The target was a glyoxalase/fosfomycin resistance/dioxygenase domain-containing protein.

Target sequence: MQLNHYLNFQGQAEQAFNFYKSVFGGEFGMLSRYGDMPAPEGVTLSEADKNLVLHVSLPINEYTVLMASDTNDQFCAPNSVFTQGNNHYISINLEKDEQEKAKQLFDALSVNGQIEMPLEKTFWGALYGAFTDQFGIKWMVNCQLDT

Starting minibinder sequence: MTLEEAKKIFRKALRAYKQFLLQAQFLSDDEEIEELKNDLVEFFLRNGVKSAEVKWRKEKNGLKVTINGYELYPLNQ

Predicted complex (target, then binder):
């Protein structure tokens, strides 16, 4: 059994995932758009709607794949209003020899976002910080420290 | 079919395609991917799609999927 994060955006999924790729590295495993499926006669997709992300994946490592789609109330999301939540975080956990990577990830991902907890040593002996990124996704960075 | 029926079929098809992409990216066996793709095409045909063709190819970084030959029945006559 494997758990993965599946993110939702209101049209920013490709922009967000290009940003995440620039920070984490790697290549998209998949990138598919609403426009990949031709709309039927009488159903008009604007160029913006055609470019909405139906599914994107960014493999981070052997065990972790980030995924997302853009919501479209007309075709994919029945009667729900998109709402940015505050009750979910993606936790990045790093090993004791990765302190510089933890600082680099925290600084890079938090660009143009809002830092909630600066990356600092905690009472449990780790570097820890938390922020909301520029796309409204909430992150924690937790790095073990050498004893 | 009516415009509303065409919209409903299109929404179902988009949902099914997304579900296929999600599942297929975790498959490594070509036969399993091909079976899942055939299931997707069969779902399209049973749900108001007149014809559909879906192709896939493994690439270095992932799976490339192409939908071609996708067609619905004409709107009301």
């Amino acid at each position: 059994m494997q758990l993965n994060h599946y993110l939702n955006f209101q049209g920013q999924a490709e922009q967000a995932f290009n940003f995440y790729k620039s920070v984490f590295g790697g290549e998209f495993g998949m990138l598919s758009r609403y426009g990949d499926m031709p709309a039927p006669e009488g159903v008009t997709l604007s160029e913006a709607d055609k470019n909405l992300v139906l599914h994107v994946s960014l493999p981070i490592n052997e065990y972790t794949v980030l995924m997302a789609s853009d919501t479209n109330d007309q075709f994919c999301a029945p009667n729900s209003v998109f709402t940015q939540g505050n009750n979910h975080y993606i936790s990045i956990n790093l090993e004791k020899d990765e302190q510089e990577k933890a600082k680099q990830l925290f600084d890079a991902l938090s660009v143009n976002g809002q830092i909630e907890m600066p990356l600092e040593k905690t009472f449990w002996g780790a570097l820890y910080g938390a922020f909301t990124d520029q796309f409204g996704i909430k992150w924690m960075v937790n790095c073990q420290l050498d004893t | 079919m009516t415009l509303e029926e065409a919209k409903k079929i299109f929404r179902k098809a988009l949902r099914a395609y997304k579900q296929f992409l999600l599942q297929a990216q975790f498959l490594s066996d070509d036969e399993e991917i091909e079976e899942l793709k055939n299931d997707l095409v069969e779902f399209f045909l049973r749900n108001g799609v007149k014809s559909a063709e879906v192709k896939w190819r493994k690439e270095k970084n992932g799976l490339k999927v192409t939908i071609n030959g996708y067609e619905l029945y004409p709107l009301n006559q």

Every structure and binding effect described here came from computational prediction, and none was measured.

The first mutant was Q25E. The binder's Gln25, in helix 1, lay against the target's Met30 and hydrogen-bonded to its His55 and Ser57. The swap was predicted to be advantageous and gave the new working design. Glutamate kept the same partners, so its charged carboxylate may simply have accepted those hydrogen bonds more strongly.

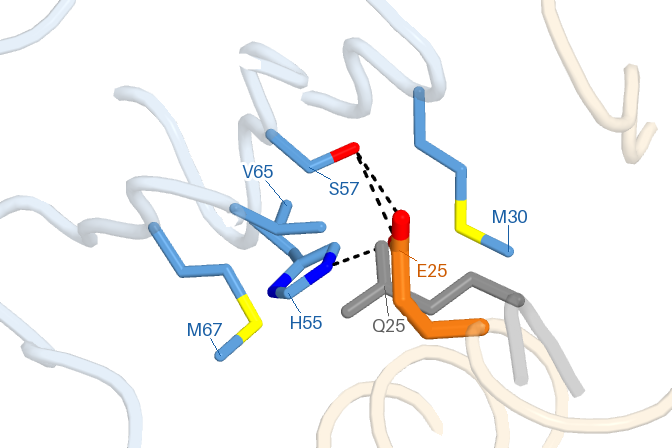
Q25E near the target's Met30, His55 and Ser57, with the old side chain gray, the new one orange and target residues blue. Dashes in these pictures mark polar contacts in a single prediction; some don't hold up in repeat predictions, and the text doesn't count them.

R11I+L21Y+L22Y+F26Q also fell in helix 1. Arg11 had touched the target's Phe75 and Gln74 backbone, Leu21 its Met30 and His55, Leu22 its Tyr6 and Met67, and Phe26 its Met67. The result was a large predicted loss. Ile11 gave up the hydrogen bond to Gln74, and Gln26 left the target. Both tyrosines gained neighbors but may have crowded the area around the target's His55. No single swap could be blamed.

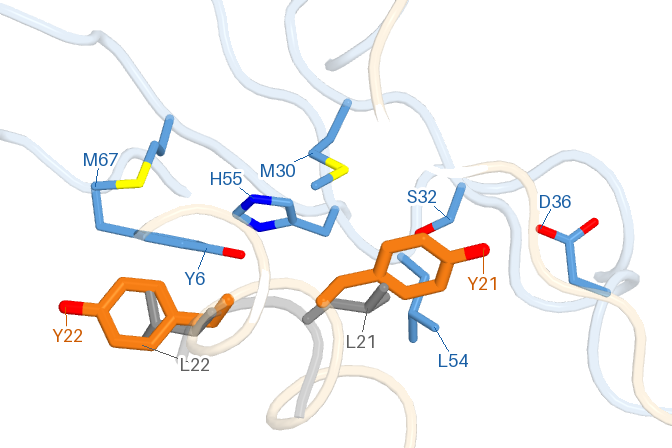
L21Y and L22Y with the target's Tyr6, Met30, Ser32, His55 and Met67.

In F10Y+L14M, the outgoing Phe10 had nestled among the target's loop residues Met37 to Pro40, Val43, Leu45 and Phe75, while Leu14 met its Met37 and Phe75. The pair was predicted to be neutral, leaving the working design unchanged. Tyr10 hydrogen-bonded to the target's Met37 backbone but lost Pro38 and Leu45, and Met14 reached its Tyr34 and Leu54. Gains and losses may have canceled.

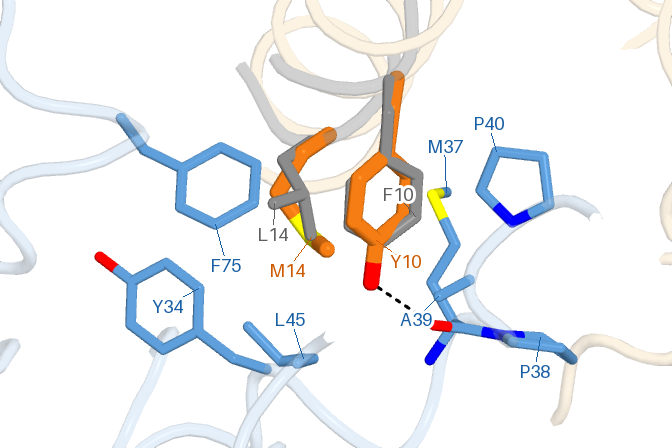
F10Y and L14M among the target's Tyr34, Met37, Pro40 and Phe75.

L14I+L63M varied Leu14 again, along with Leu63 in the binder's strand 2, which touched the target's Met30 and paired backbones with its Gly29. By the model, this mutant was about as likely to bind, and it was not kept. Ile14 added the target's Tyr34, while the binder's Ala13 lost Met37. Met63 kept the backbone pairing, which plausibly depended little on the side chain.

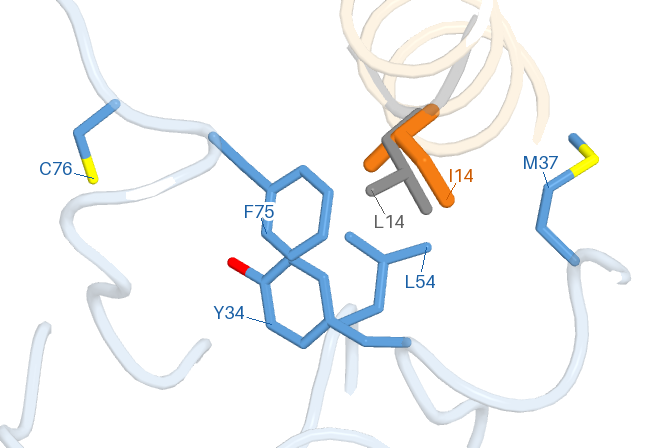
L14I beside the target's Tyr34, Met37 and Phe75.

L22R+F26H replaced Leu22, next to the target's Tyr6 and Met67, and Phe26, also on Met67. These swaps were predicted to be damaging. Arg22 traded the target's Met67 for His55, and His26 only grazed Met67. Polar side chains probably gave that greasy methionine poorer cover.

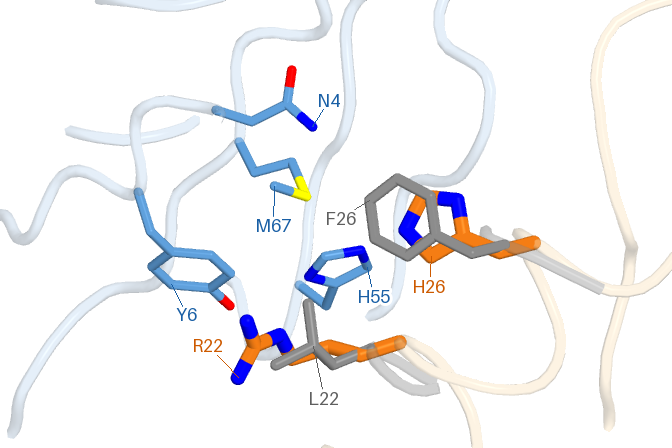
L22R and F26H near the target's Tyr6, His55 and Met67.

Next came I67M in strand 2, where isoleucine rested on the target's Met37 and Pro38. The model made this mutant less likely to bind. Met67 of the binder reached only the target's Met37, and the binder's Phe10 also lost Pro38. A rigid, branched side chain, well suited to a strand, may have supported that loop better.

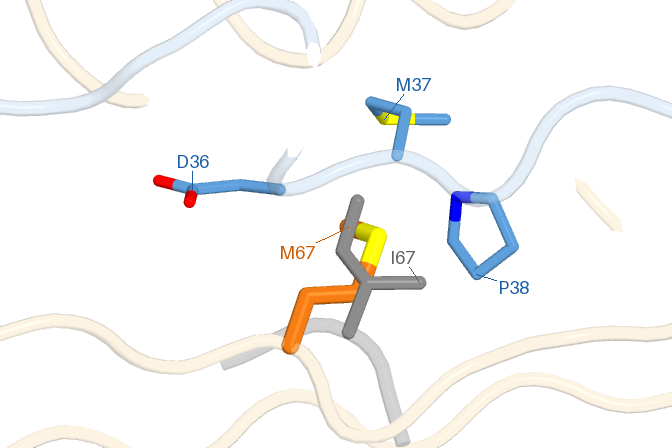
I67M against the target's Asp36, Met37 and Pro38.

K18M changed a helix 1 lysine that ran along the target's Tyr6 and Leu54 and hydrogen-bonded to its Ser69. This was predicted to be strongly deleterious. Methionine retained only Leu54, and the binder's Phe10 and Ile67 lost contacts too. Methionine resembles lysine's stem but lacks its charged tip, so that tip was probably an anchor.

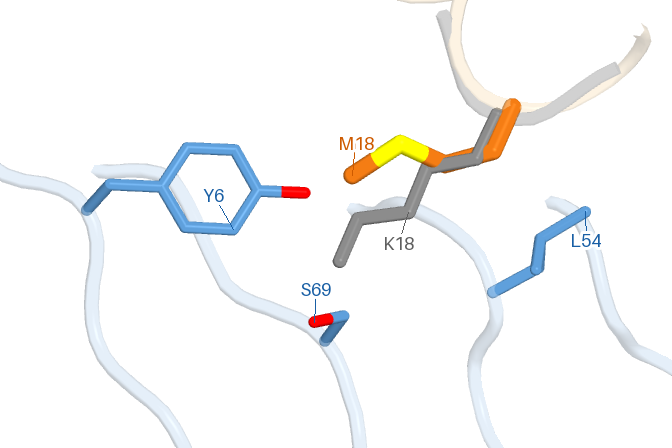
K18M with the target's Tyr6, Leu54 and Ser69.

L14M+Y70F involved Leu14, on the target's Met37 and Phe75, and the binder's loop residue Tyr70, on the target's Met37 and Pro40. A predicted gain followed, and this became the working design. Met14 again extended to the target's Tyr34 and Leu54, while Phe70 added Pro38. Fuller nonpolar packing around Met37 was a likely reason, though neither swap was tested alone.

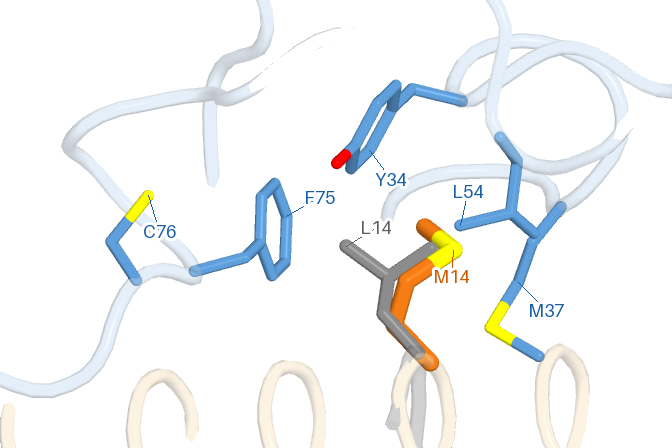
L14M among the target's Tyr34, Met37, Leu54 and Phe75.

A6S+L21E altered Ala6, which just brushed the target's Val43, and Leu21, which covered its Met30 and His55. The combination was predicted to be deleterious. Ser6 skimmed the target's Pro40 and Glu41, and Glu21 hydrogen-bonded to its Ser32 but let go of His55. That bond may not have repaid the cost of placing a charge in a partly nonpolar site.

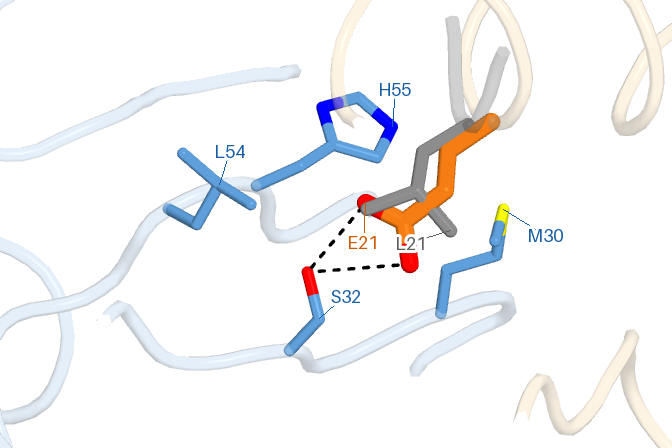
L21E near the target's Met30, Ser32 and His55.

A24I enlarged a helix 1 alanine at the fringe of the target's Met30. The swap was predicted to be tolerated, with no benefit, and was dropped. Isoleucine made proper contact with Met30, but more packing at this edge apparently added little.

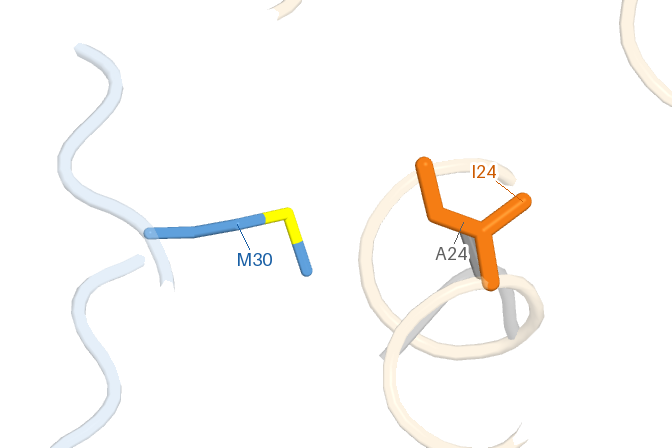
A24I beside the target's Met30.

L72E concerned a binder loop leucine that leaned on the target's Pro40. By the model, the mutant was far less likely to bind. Glu72 found no lasting partner, and the binder's Phe10 and Ala13 lost the target's Pro38 and Met37, respectively. Removing nonpolar cover from the proline probably unsettled the loop, and the target's nearby Glu41 may have repelled the new charge.

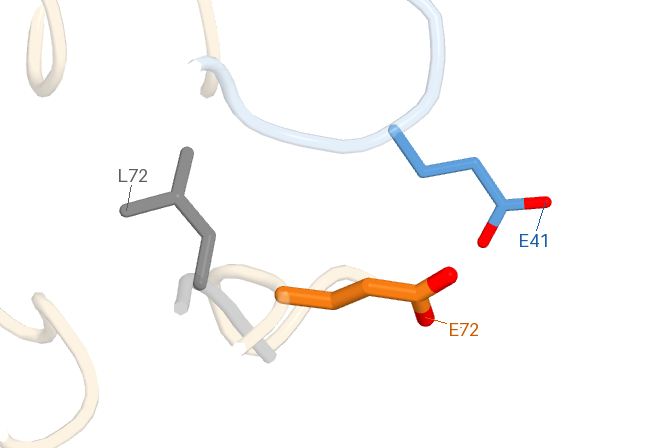
L72E near the target's Glu41, with the old binder laid onto the new pose.

Y17R+L21Y changed neighbors on one face of helix 1, Tyr17 on the target's Met37 and Leu54, and Leu21 on its Met30 and His55. The pair was predicted to be severely damaging. The model could not place this binder reliably, so no new contacts could be read. A charge beside nonpolar residues, excess bulk at position 21, or both might have been responsible.

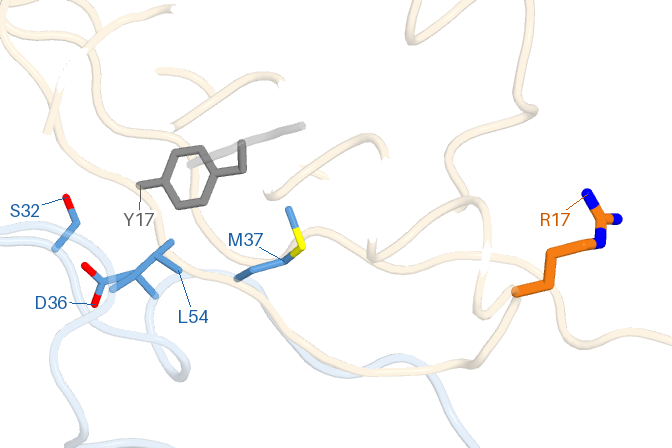
Y17R near the target's Asp36, Met37 and Leu54, with the mutant laid onto the earlier design's pose.

L21I revisited the leucine over the target's Met30 and His55. It was predicted to be neutral and was not carried forward. Isoleucine kept both partners, although the binder's Lys18 and Leu22 shifted their contacts. An aliphatic side chain of this size seemed sufficient.

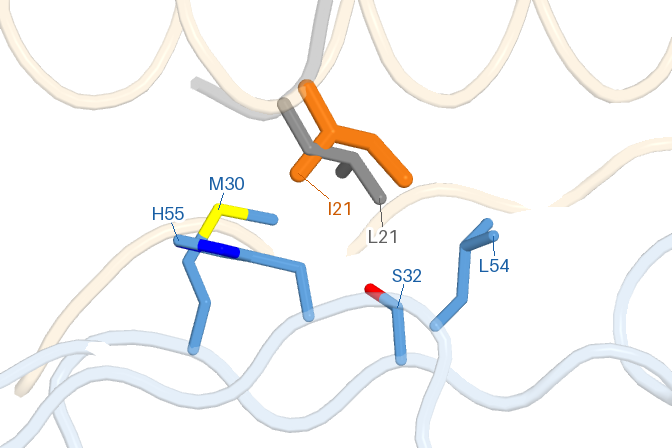
L21I with the target's Met30 and His55.

Y17I+F70V exchanged two aromatics, Tyr17 on the target's Met37 and Leu54, and Phe70 on its Met37, Pro38 and Pro40. The predicted loss was large. Ile17 held its partners, but Val70 touched only the target's Asp36, and the binder's Ala13 and Phe44 lost Met37. The smaller side chains probably left the pocket around that methionine incomplete.

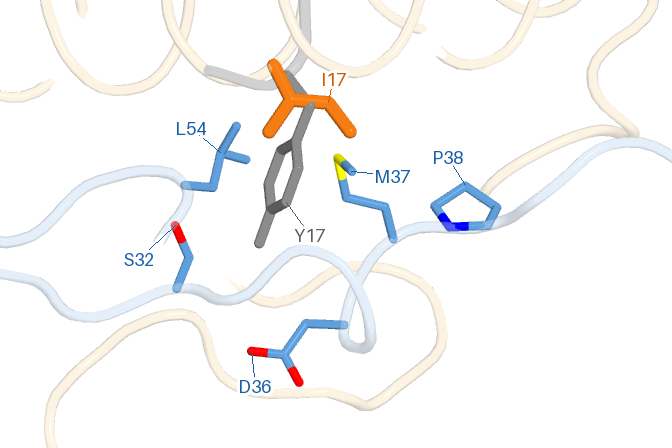
Y17I near the target's Met37 and Leu54.

F10Y+L63Q combined swaps at Phe10, set among the target's Met37 loop and Phe75, and Leu63, beside its Gly29 and Met30. This mutant was predicted to be beneficial and took over as the working design. Tyr10 hydrogen-bonded to the target's Met37 backbone, this time keeping Pro38, and Gln63 preserved the strand pairing. The binder's Lys64 also formed a salt bridge with the target's Asp36. These polar links may have helped, but F10Y had earlier been part of a neutral pair, so credit remained uncertain.

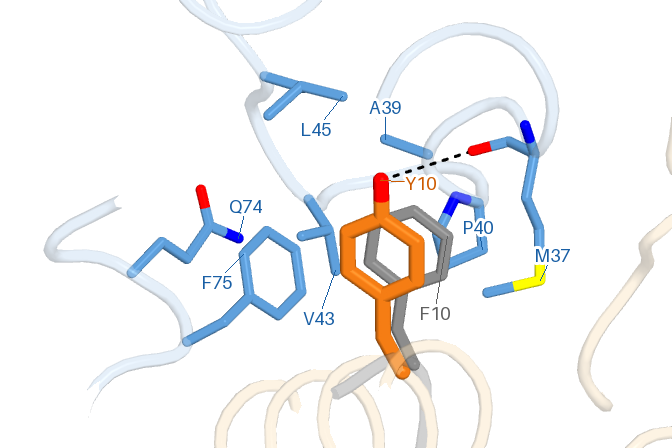
F10Y among the target's Met37, Ala39, Pro40, Val43 and Phe75.

N61D changed a binder loop asparagine lying against the target's Glu27. It was predicted to be tolerated, and the working design stayed as it was. Aspartate kept the contact despite bringing like charges together, perhaps because water screened them at this edge.

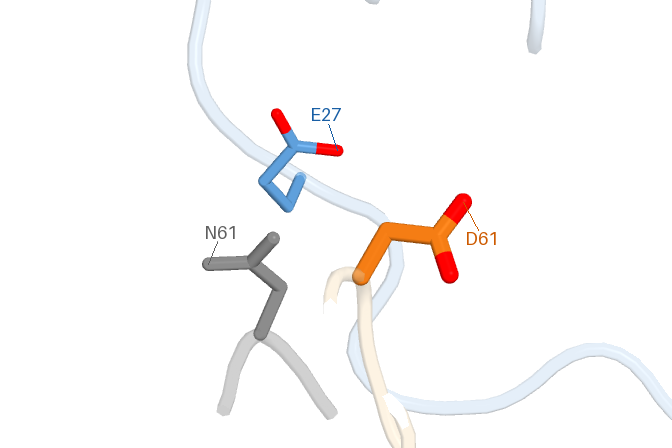
N61D next to the target's Glu27.

R11H+Y17H+G62H+V65Q spanned the helix and strand regions. Arg11 had touched the target's Phe75, and Tyr17 its Asp36, Met37 and Leu54. Gly62 had lightly met the target's Phe28 and Gly29, and Val65 its Met30, Ser32 and Asp36. The mutant was much less likely to bind, by the model. No trustworthy arrangement of the complex emerged, leaving the cause unresolved, though a smaller, more polar ring at position 17 was one candidate.

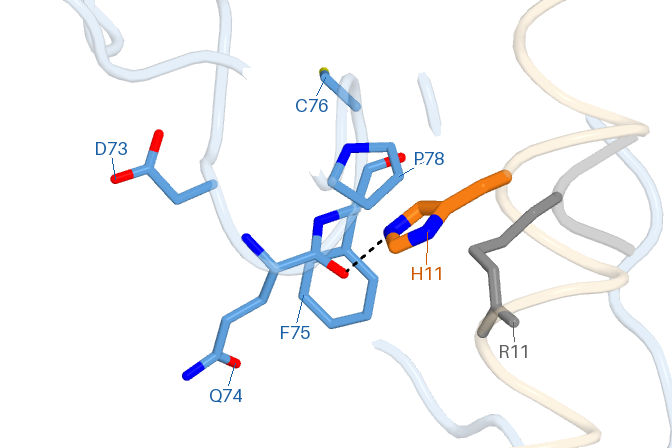
R11H near the target's Gln74, Phe75 and Cys76.

F43Y+T66S paired helix 2's Phe43, which had no regular partner on the target, with strand 2's Thr66, beside the target's Asp36. The predicted effect was neutral, and the mutant was set aside. Tyr43 stayed out of the interface and Ser66 kept Asp36. The binder's Lys64 lost its salt bridge while Tyr10 gained a hydrogen bond to the target's Ala39 backbone, possibly an even trade.

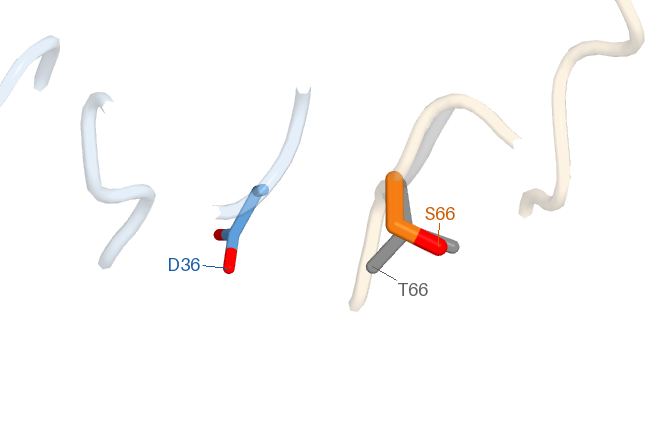
T66S beside the target's Asp36.

In Y17F+L22V+N38D+T66S, Tyr17 had contacted the target's Asp36, Met37 and Leu54, Leu22 its Tyr6 and Met67, and Thr66 its Asp36, while Asn38 in helix 2 lay off the interface. The set was predicted to be advantageous and became the working design. Phe17 and Ser66 kept their partners, Val22 retained only Tyr6, and Asp38 remained uninvolved. The binder's Gln63 added backbone pairing with the target's Leu31, and its Asn61 moved from the target's Glu27 to Phe28 and Lys21. Better seating of the strand may have explained the gain, which could not be assigned to one swap.

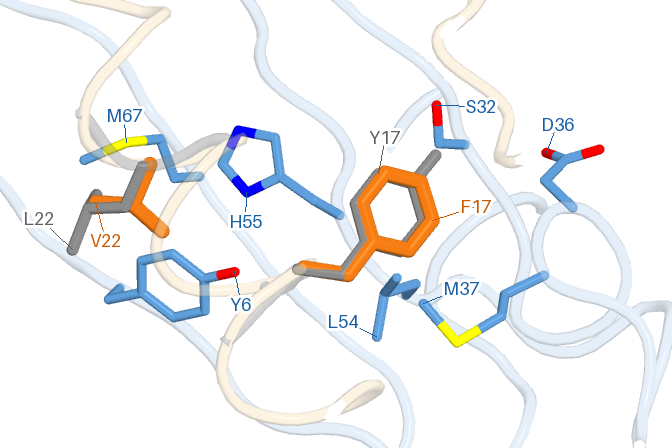
Y17F and L22V with the target's Tyr6, Asp36, Met37, Leu54 and Met67.

That mutant was the best overall, carrying F10Y+L14M+Y17F+L22V+Q25E+N38D+L63Q+T66S+Y70F. By the model, it was far more likely to bind than the starting design, and its interface was predicted with confidence.

Final sequence: MTLEEAKKIYRKAMRAFKQFLVQAEFLSDDEEIEELKDDLVEFFLRNGVKSAEVKWRKEKNGQKVSINGFELYPLNQ

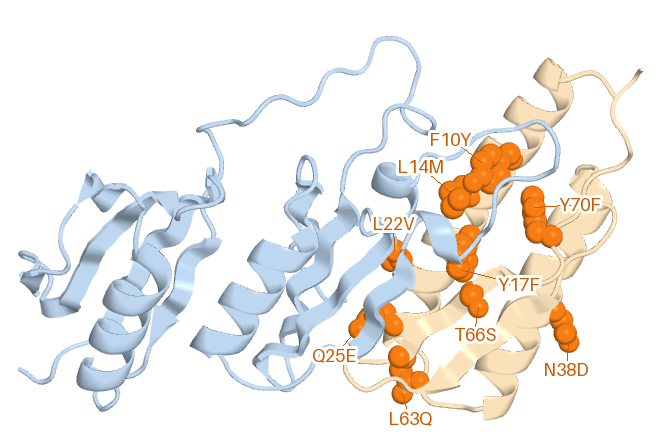
The whole final complex, with the target pale blue, the binder pale orange and side chains that differ from the start as orange spheres.

The predictions favored a binder that enclosed the target's Met37 and the loop after it in largely nonpolar side chains. That meant aromatics at binder positions 10, 17 and 70, methionine at 14, isoleucine at 67 and leucine at 72. Further along helix 1, they favored Lys18 for the target's Ser69, Glu25 for its His55 and Ser57, leucine or isoleucine at 21, and nonpolar residues at 22 and 26. The binder's strand 2 held the target's Gly29, Leu31, Ser32 and Asp36 through backbone hydrogen bonds, accepting varied side chains at 63 and 66.

The clearest things to avoid, each modelled alone, were methionine at binder position 18 or 67 and glutamate at 72. Combined swaps also argued, less directly, against charge or tyrosine at 21, more polar residues at 22 and 26, and giving up the six-membered rings at 17 and 70.